# Redesigning a Nanobody Loop Against Ribosomal Protein uL18

The target is the large ribosomal subunit protein uL18 from *Malacoplasma penetrans*, and the binder is a nanobody, a single-domain antibody fragment. Residues are numbered sequentially along each chain.

Target sequence: MKNINLNRKEKRTERHKKVLRKFRKIDNDLPRLRITKTNQHIFAQLLDDNKNIVIASSSSVQLKLANGNIENSKKVGEDIAKKAISKKIKAINFDCGGSKYHGRVSALADAARKTGLKF

Starting binder sequence: QVQLVESGGGLVQAGGSLRLSCAASESILSSYNMGWFRQAPGPEREFVATIDGDDGTPYYRNSVKGRFTISRDNAKNTVYLQMNNMKPEDTAVYYCAALDKGSLTMPEGVKYWGQGTQVTVSS

Structure prediction before any mutation:
Amino acid sequence: MKNINLNRKEKRTERHKKVLRKFRKIDNDLPRLRITKTNQHIFAQLLDDNKNIVIASSSSVQLKLANGNIENSKKVGEDIAKKAISKKIKAINFDCGGSKYHGRVSALADAARKTGLKF
Amino acid sequence: QVQLVESGGGLVQAGGSLRLSCAASESILSSYNMGWFRQAPGPEREFVATIDGDDGTPYYRNSVKGRFTISRDNAKNTVYLQMNNMKPEDTAVYYCAALDKGSLTMPEGVKYWGQGTQVTVSS
Repeated sequence: MKNINLNRKEKRTERHKKVLRKFRKIDNDLPRLRITKTNQHIFAQLLDDNKNIVIASSSSVQLKLANGNIENSKKVGEDIAKKAISKKIKAINFDCGGSKYHGRVSALADAARKTGLKF
Repeated sequence: QVQLVESGGGLVQAGGSLRLSCAASESILSSYNMGWFRQAPGPEREFVATIDGDDGTPYYRNSVKGRFTISRDNAKNTVYLQMNNMKPEDTAVYYCAALDKGSLTMPEGVKYWGQGTQVTVSS
């Protein structure tokens, strides 16, 4: 866990740089499932990086859920997986966007796998 | 207890070919996604190829597409990696892996690892 102890804007900028340096180049052409979250909501985007398009998206906002807690994150995971499968996409690269693979993010991922995505 | 035993590693000249085999101790090839990972000098095992246990769909890292072919023989409980047009950067220890059905490319999804077999490509 990294502590941000001072100016939040400055620390966020430095953290973003470190996250970009830590990202490994994924050496395959599978669609990328990118997870982002805010204090209140969770978002999932299925991306084709070769064509620079969003194949599908889901979120606790799109599903009209009150928030992106663990239970609702499971619903988002199920929804994005169904959308991916309807487009004949079963395999993806999971990208938690620098977030810890825990809690809301892992709940989303587990639900996506149970719905049929593989990663 | 499942055991995975690799064979077929060795020394090959650049441009040459090797075929790796992975024999499973039990009839598991349709119960797992089977795959190959490799570790060059460095901290991590990298994904090379996986074959989906349900439908047989292969997945490859881009740097080996067109050169490597993963296949399986369910009757022999054996997974193969045919490696053609080999390059010095293919030098690594190659590991057979059995992954949970929801996992394809992440080492964290591997349930059983083989012991590894050294592959060395000389220029």

The structures described here were predicted by computer, and the binding outcomes were derived from those predictions; nothing was measured in a laboratory.

## 1. Y59N and L104F

The first candidate carried two mutations, Y59N in CDR2 and L104F in CDR3. With both applied to the starting design, the first parent, predicted binding went down. The parent was kept.

In the parent, the binder's Tyr59 packed on Leu30 and Ala91 of the target, while Leu104 packed on Ala91 and Lys118. Asn59 made no steady contact with the target. Phe104 did more than the leucine it replaced, touching Leu30, Ala91, Lys118 and Phe119. Elsewhere, however, two salt bridges disappeared: binder Asp54 with target Lys118, and binder Lys65 with target Asp29. A plausible reading is that the added aromatic surface did not make up for the lost charge pairs and the lost tyrosine, but this pair alone cannot divide the blame between the mutations.

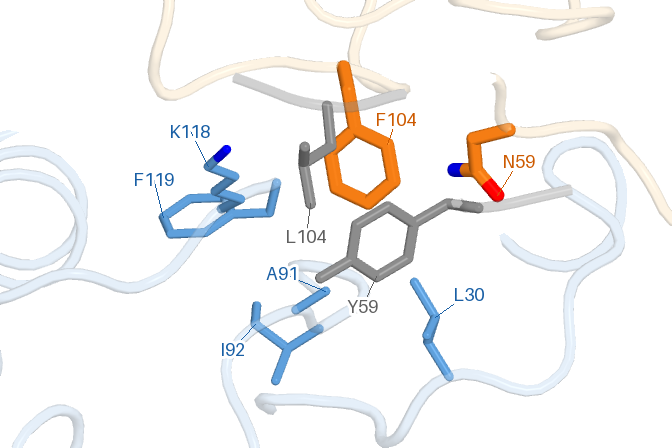
Close-up of Y59N and L104F near target residues Leu30, Ala91, Ile92, Lys118 and Phe119, with the old side chains in gray, the new ones in orange and the target's residues in blue. Here and below, any dashes link polar atoms that lie close in one sampled model; a bond that most other predictions lack is treated as absent in the text.

## 2. S103V

Following S103V, with the parent as reference, the predicted affinity of the binder for the target was maintained. The parent therefore stayed in place.

Position 103 lies in CDR3, facing the target's Arg113 and Phe119. Ser103 made only marginal contact with either. Val103 settled against Arg113, a modest gain in contact that brought no predicted benefit. Valine is small and offers an arginine only a limited nonpolar surface, which may be why the new contact counted for so little.

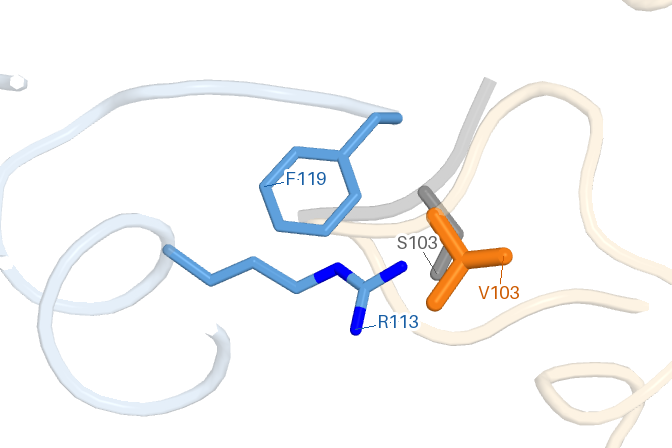
Close-up of S103V beside target residues Arg113 and Phe119.

## 3. L104F

Judged against the parent, L104F on its own conferred greatly diminished predicted binding to the target. The candidate was set aside.

This candidate isolated one half of the first pair. Leu104 had packed on the target's Ala91 and Lys118; Phe104 packed on Phe119 instead, and the whole binder shifted in its predicted pose. Binder residues Phe47 and Thr105 gained contact with Ile26, and Glu108 formed a salt bridge with Lys22. Against that, the salt bridges from Asp54 to Lys118 and from Lys65 to Asp29 were lost, as was the packing of Met106 on Phe119. The larger ring probably did not fit the space leucine had occupied. L104F was thus enough by itself to weaken the prediction, although the effect of Y59N remained unknown.

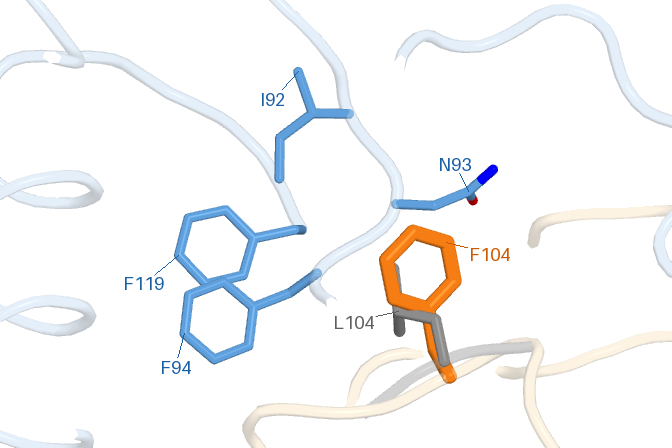
Close-up of L104F near target residues Ile92, Asn93, Phe94 and Phe119, with the old binder laid onto the new pose.

## 4. S103Y

Mutation: S103Y | predicted binding call: improved relative to the parent. This candidate became the new parent.

The mutation returned to the CDR3 position where valine had made no difference. Ser103 had hardly met the target, whereas Tyr103 packed on Arg113. Valine had reached the same arginine, so contact alone does not separate the two results. The likelier difference is the kind of surface: tyrosine is larger and aromatic, and aromatic rings often pack favorably against the positively charged side chain of arginine.

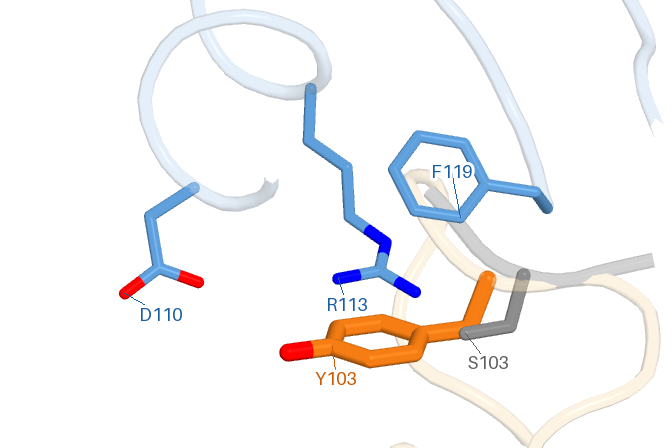
Close-up of S103Y beside target residues Asp110, Arg113 and Phe119.

## 5. M106G

The M106G change seemed to do nothing to predicted binding. The parent, now carrying Tyr103, was retained.

Met106 sits in CDR3, where it packed on the target's Tyr101 and Phe119. Glycine has no side chain beyond a hydrogen, and Gly106 kept only a faint contact with Phe119. Losing so much nonpolar contact would ordinarily be expected to cost something. That it did not suggests that the methionine was contributing little to the prediction in this parent.

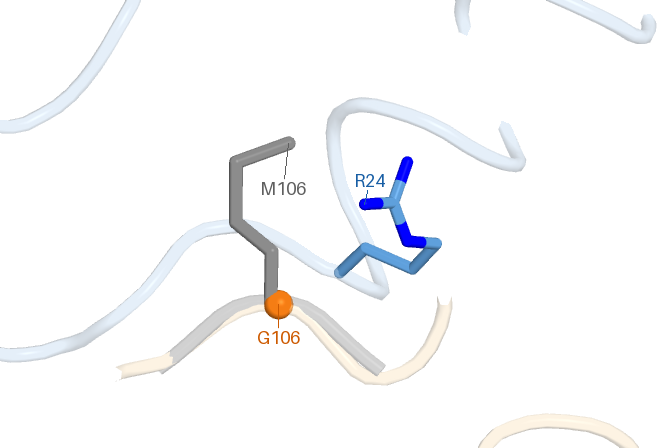
Close-up of M106G near target residue Arg24, with the old binder laid onto the new pose.

## 6. M106I

When M106I was applied to the binder, predicted binding went down sharply. The parent again stayed as it was.

Ile106 still packed on the target's Tyr101 but no longer on Phe119, which Met106 had also touched. The lost contact cannot be the whole explanation, because glycine at this position had given up more and held its ground. Isoleucine is bulkier near the backbone than either methionine or glycine, so it may have suited the loop poorly. The listed contacts do not settle the matter.

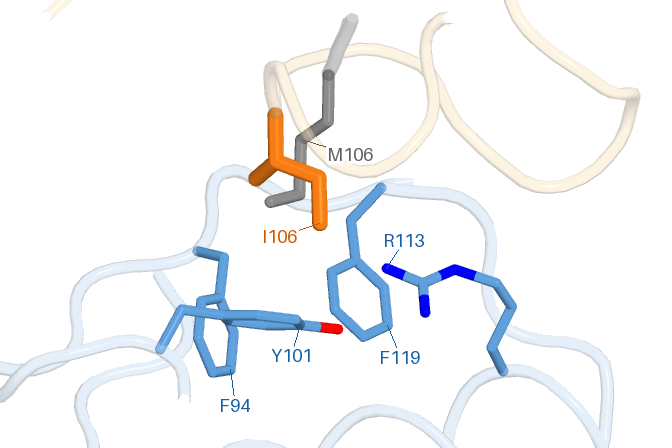
Close-up of M106I among target residues Phe94, Tyr101, Arg113 and Phe119.

## 7. Y103F and T105F

Following Y103F and T105F together, with the parent as reference, the predicted affinity of the binder for the target increased. Both mutations were carried forward in a new parent.

Both positions are in CDR3. Phe103 kept the packing on Arg113 that Tyr103 had made, so the tyrosine's hydroxyl was not needed for that contact. At position 105 the change was greater: Thr105 had only grazed Phe119, while Phe105 packed on Ile26, Leu30 and Phe119 of the target. A large nonpolar ring suits such a greasy patch, which may explain the gain even though Lys65 lost its salt bridge with Asp29 and Leu104 its packing on Ala91. Since the two mutations came together, neither can be given sole credit.

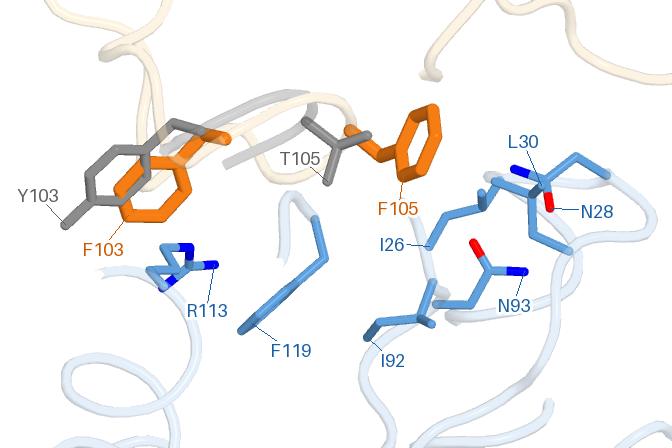
Close-up of Y103F and T105F near target residues Ile26, Asn28, Leu30, Ile92, Asn93, Arg113 and Phe119.

## 8. G102Y and F105L

Judged against the parent, G102Y combined with F105L conferred greatly diminished predicted binding to the target. Neither mutation was kept.

Gly102, in CDR3, used its backbone to hydrogen-bond with Arg113 and with the backbone of Phe119. Tyr102 kept the link to Phe119 and packed on Arg113 and Lys114, but lost the backbone hydrogen bond to Arg113. Leu105 packed only on Ile26, where Phe105 had also covered Leu30 and Phe119. Binder contacts from Phe47 to Ile26 and from Met106 to Tyr101 vanished too. Crowding at 102 and reduced nonpolar cover at 105 are both possible causes, and this candidate could not separate them.

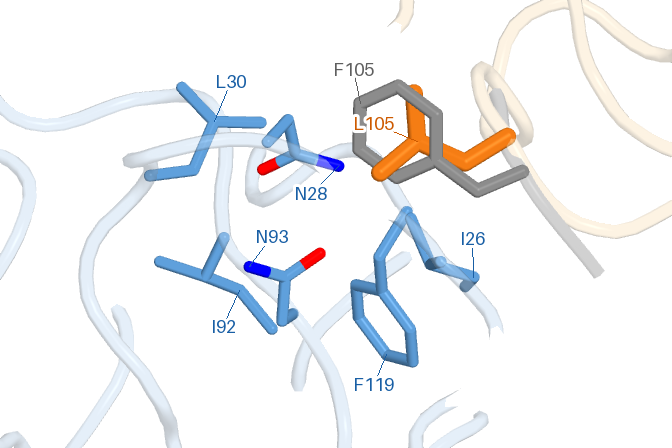
Close-up of F105L, one of the two mutations, near target residues Ile26, Asn28, Leu30, Ile92, Asn93 and Phe119.

## 9. G102N

Mutation: G102N | predicted binding call: greatly weakened relative to the parent. The parent was kept.

Here position 102 changed alone. Asn102 preserved both backbone hydrogen bonds of Gly102, to Arg113 and to Phe119, and even added packing on Arg113. The visible cost lay next door, where the binder's Leu104 lost both its backbone hydrogen bond with Phe119 and its packing on that residue. The inference is that a side chain at 102, even a modest one, disturbed how the neighboring loop sat against the target.

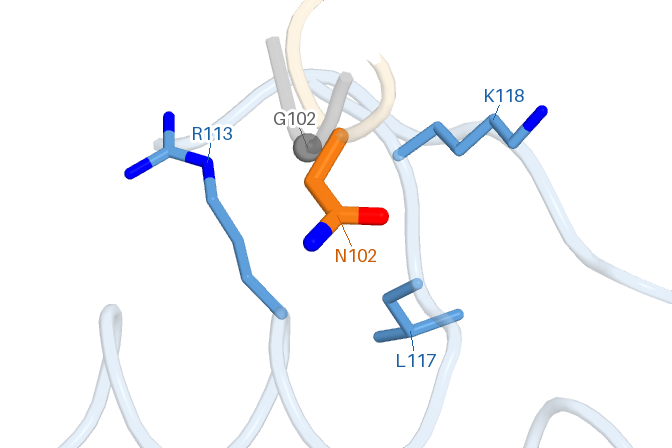
Close-up of G102N beside target residues Arg113, Leu117 and Lys118.

## 10. G102Y

The G102Y change seemed to hurt predicted binding badly. The candidate was not carried forward.

Without F105L alongside, Tyr102 retained both of glycine's backbone hydrogen bonds and packed on Arg113. Phe103 gained contact with the target's Phe119, but Leu104 and Phe105 each lost theirs. As with asparagine, extra contact at 102 came with disruption nearby, consistent with a spot that has little room for a side chain. The result also showed that G102Y was sufficient to cause a large predicted loss, leaving the contribution of F105L unresolved.

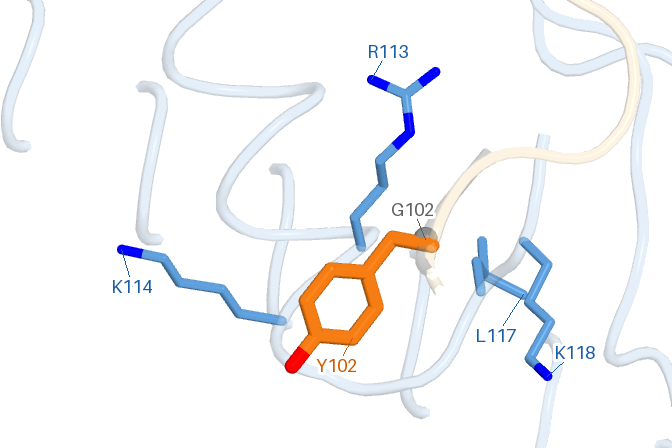
Close-up of G102Y beside target residues Arg113, Lys114, Leu117 and Lys118.

## 11. D54N

When D54N was applied to the binder, predicted binding stayed flat. The parent remained in place.

Asp54, in CDR2, formed a salt bridge with the target's Lys118. Asparagine is similar in size but uncharged, and Asn54 made no steady contact. The loss of an entire salt bridge without a predicted penalty suggests that this one mattered little. Such charge pairs sit in water at many interfaces, where their net benefit can be small.

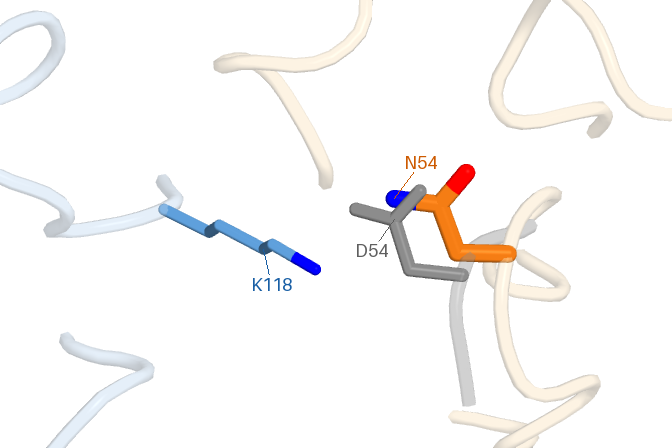
Close-up of D54N beside target residue Lys118.

## 12. G102Y and F103N

Following G102Y and F103N, with the parent as reference, the predicted affinity of the binder for the target decreased greatly. Both mutations were dropped.

Tyr102 packed on Arg113 and kept its backbone hydrogen bond with Phe119, but not the one to Arg113. Asn103 exchanged the packing of Phe103 on Arg113 for a hydrogen bond to the same residue. Met106 also lost its contacts with Tyr101 and Phe119. Because G102Y had already proved very costly alone, it could account for the result; what F103N added cannot be told.

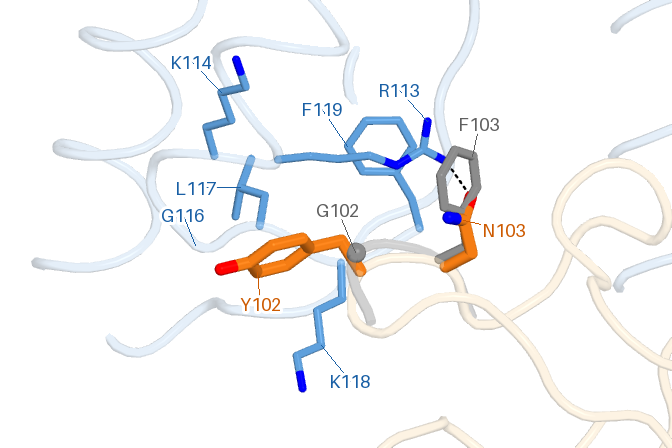
Close-up of G102Y and F103N near target residues Arg113, Lys114, Gly116, Leu117, Lys118 and Phe119.

## 13. F105E

Judged against the parent, F105E conferred greatly diminished predicted binding to the target. The parent was retained.

Phe105 had packed on the target's Ile26, Leu30 and Phe119. Glu105 gave up all three contacts for a hydrogen bond to Asn28. Binder Ser63 gained a hydrogen bond to Asp27, but Phe47 left Ile26, Asn62 lost its hydrogen bond to Asp29, and Leu104 lost its backbone hydrogen bond with Phe119. The likely reason is simple: a charged side chain is a poor substitute for an aromatic ring against nonpolar residues.

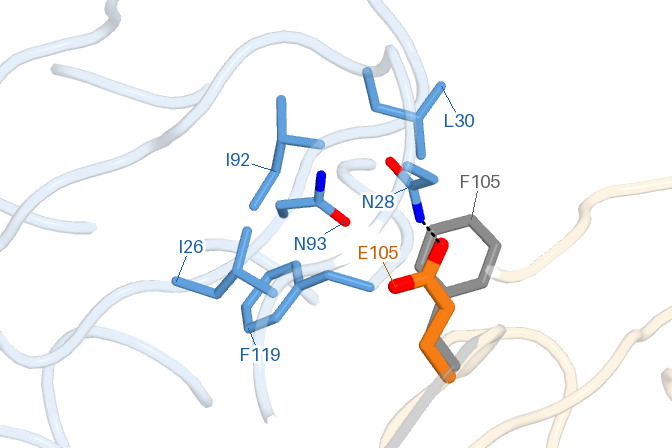
Close-up of F105E near target residues Ile26, Asn28, Leu30, Ile92, Asn93 and Phe119.

## 14. D54E

Mutation: D54E | predicted binding call: unchanged relative to the parent. No replacement was made.

Glutamate carries the same negative charge as aspartate on a longer side chain, and Glu54 kept the salt bridge with Lys118. Nearby in CDR2, Asp55 lost its salt bridge with the target's Lys90, again without a predicted cost. Together with D54N, this suggests that position 54 is tolerant, whether or not its charge is preserved.

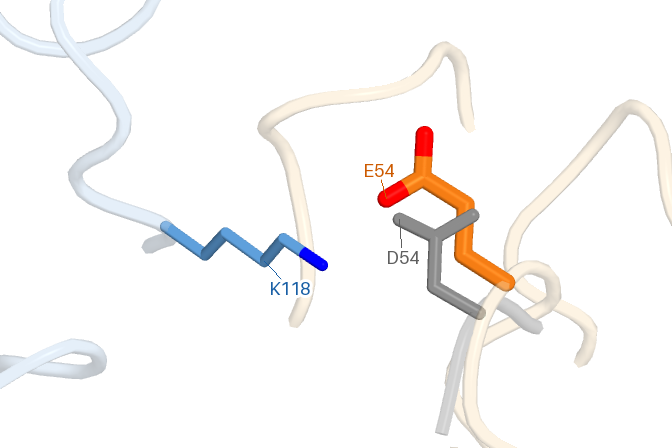
Close-up of D54E beside target residue Lys118.

## 15. Y59M and M106I

The Y59M and M106I changes together seemed to hurt predicted binding badly. The parent stayed unchanged.

In this parent, Met106 packed on Phe94, Tyr101 and Phe119 of the target. Ile106 made only slight contact with Ile26, Arg113 and Phe119. In CDR2, Tyr59 had packed on Leu30 and Ala91, while Met59 hardly reached Ala91. The salt bridge from Asp55 to Lys90 was lost as well. The wide loss of nonpolar contact fits the outcome, and M106I had been very costly alone in an earlier parent, but the share due to Y59M is unknown.

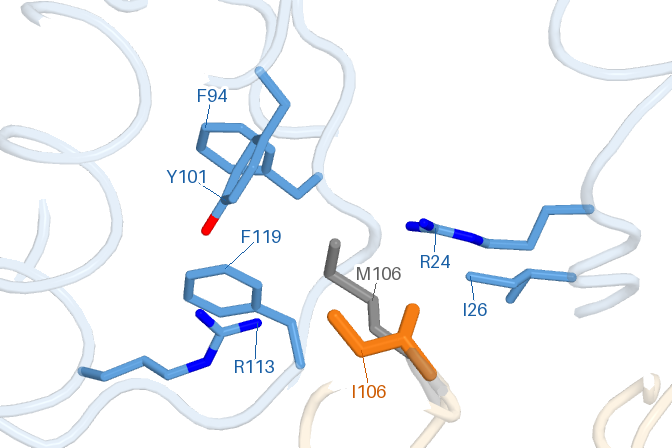
Close-up of M106I, one of the two mutations, near target residues Arg24, Ile26, Phe94, Tyr101, Arg113 and Phe119.

## 16. M106W

When M106W was applied to the binder, predicted binding went up. The candidate became the new parent.

Trp106 kept methionine's packing on Phe94, Tyr101 and Phe119 and extended it to Phe23 and Arg113. Leu104 lost its packing on Phe119 in the process. Tryptophan's large aromatic surface probably suited this cluster, which contains three phenylalanines, a tyrosine and an arginine.

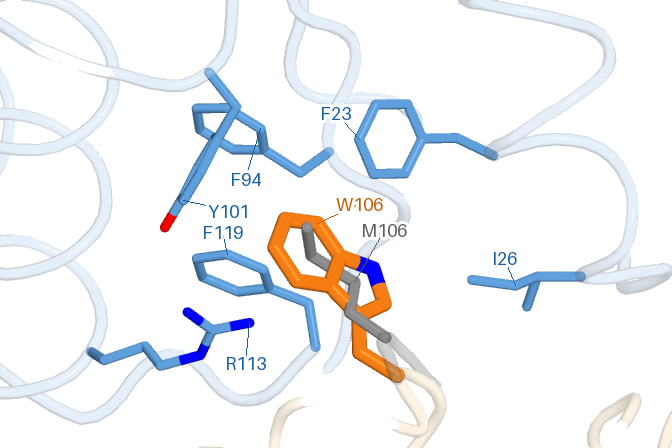
Close-up of M106W among target residues Phe23, Ile26, Phe94, Tyr101, Arg113 and Phe119.

## 17. F105Y

Following F105Y, with the parent as reference, the predicted affinity of the binder for the target decreased. The parent was kept.

Tyr105 still packed on Ile26 and Phe119, added Arg24, and hydrogen-bonded through its side chain to the backbone of Ile92 and Phe94. It lost Leu30, however. Farther away, Arg61 lost its packing and salt bridge with Asp27, and Asn62 its backbone hydrogen bond with the same residue, though Lys65 gained a salt bridge there and Leu104 regained Phe119. The added polar hydroxyl may have fitted this nonpolar patch less well than plain phenylalanine.

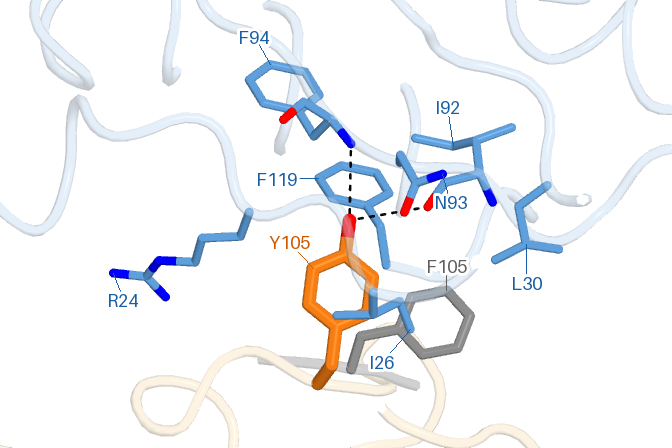
Close-up of F105Y near target residues Arg24, Ile26, Leu30, Ile92, Asn93, Phe94 and Phe119.

## The best design

The candidate from the sixteenth trial finished as the overall best, with predicted binding far better than that of the starting design. It differs from the start by S103F, T105F and M106W.

Final binder sequence: QVQLVESGGGLVQAGGSLRLSCAASESILSSYNMGWFRQAPGPEREFVATIDGDDGTPYYRNSVKGRFTISRDNAKNTVYLQMNNMKPEDTAVYYCAALDKGFLFWPEGVKYWGQGTQVTVSS

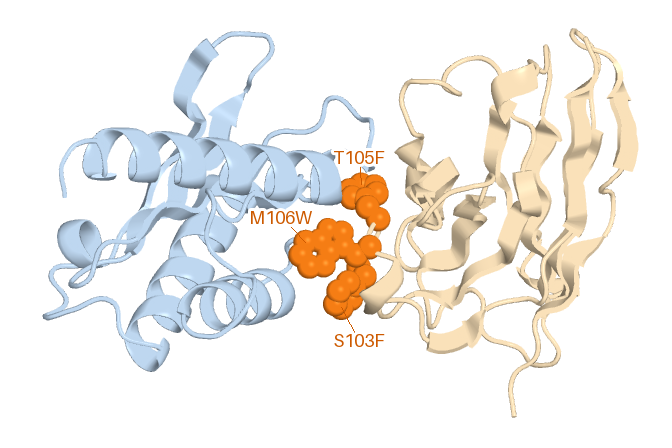
The whole final complex, with the target in pale blue, the binder in pale orange and the side chains that differ from the start shown as orange spheres.

## What this target wants from a binder

The predictions favor a CDR3 that presents aromatic side chains to a largely nonpolar surface. At position 103, an aromatic residue facing Arg113 is preferred: tyrosine improved on serine while valine did not, and phenylalanine served well in a pair with T105F. At 105, phenylalanine suits Ile26, Leu30 and Phe119; tyrosine was worse and glutamate much worse, while leucine was never tested alone. At 106, tryptophan did best. Isoleucine is to be avoided there, although glycine matched methionine in an earlier parent.

Position 102 should remain glycine, since both asparagine and tyrosine brought large predicted losses even when the backbone hydrogen bonds survived. Position 104 should remain leucine rather than phenylalanine.

CDR2 is less clear. Position 54 accepted both asparagine and glutamate, so its salt bridge with Lys118 appears dispensable. Tyr59 is best kept for now, as it was replaced only alongside other mutations. Framework residues Arg61, Asn62 and Ser63 contact Asp27 in the final model, but none was mutated, so their importance remains an open question.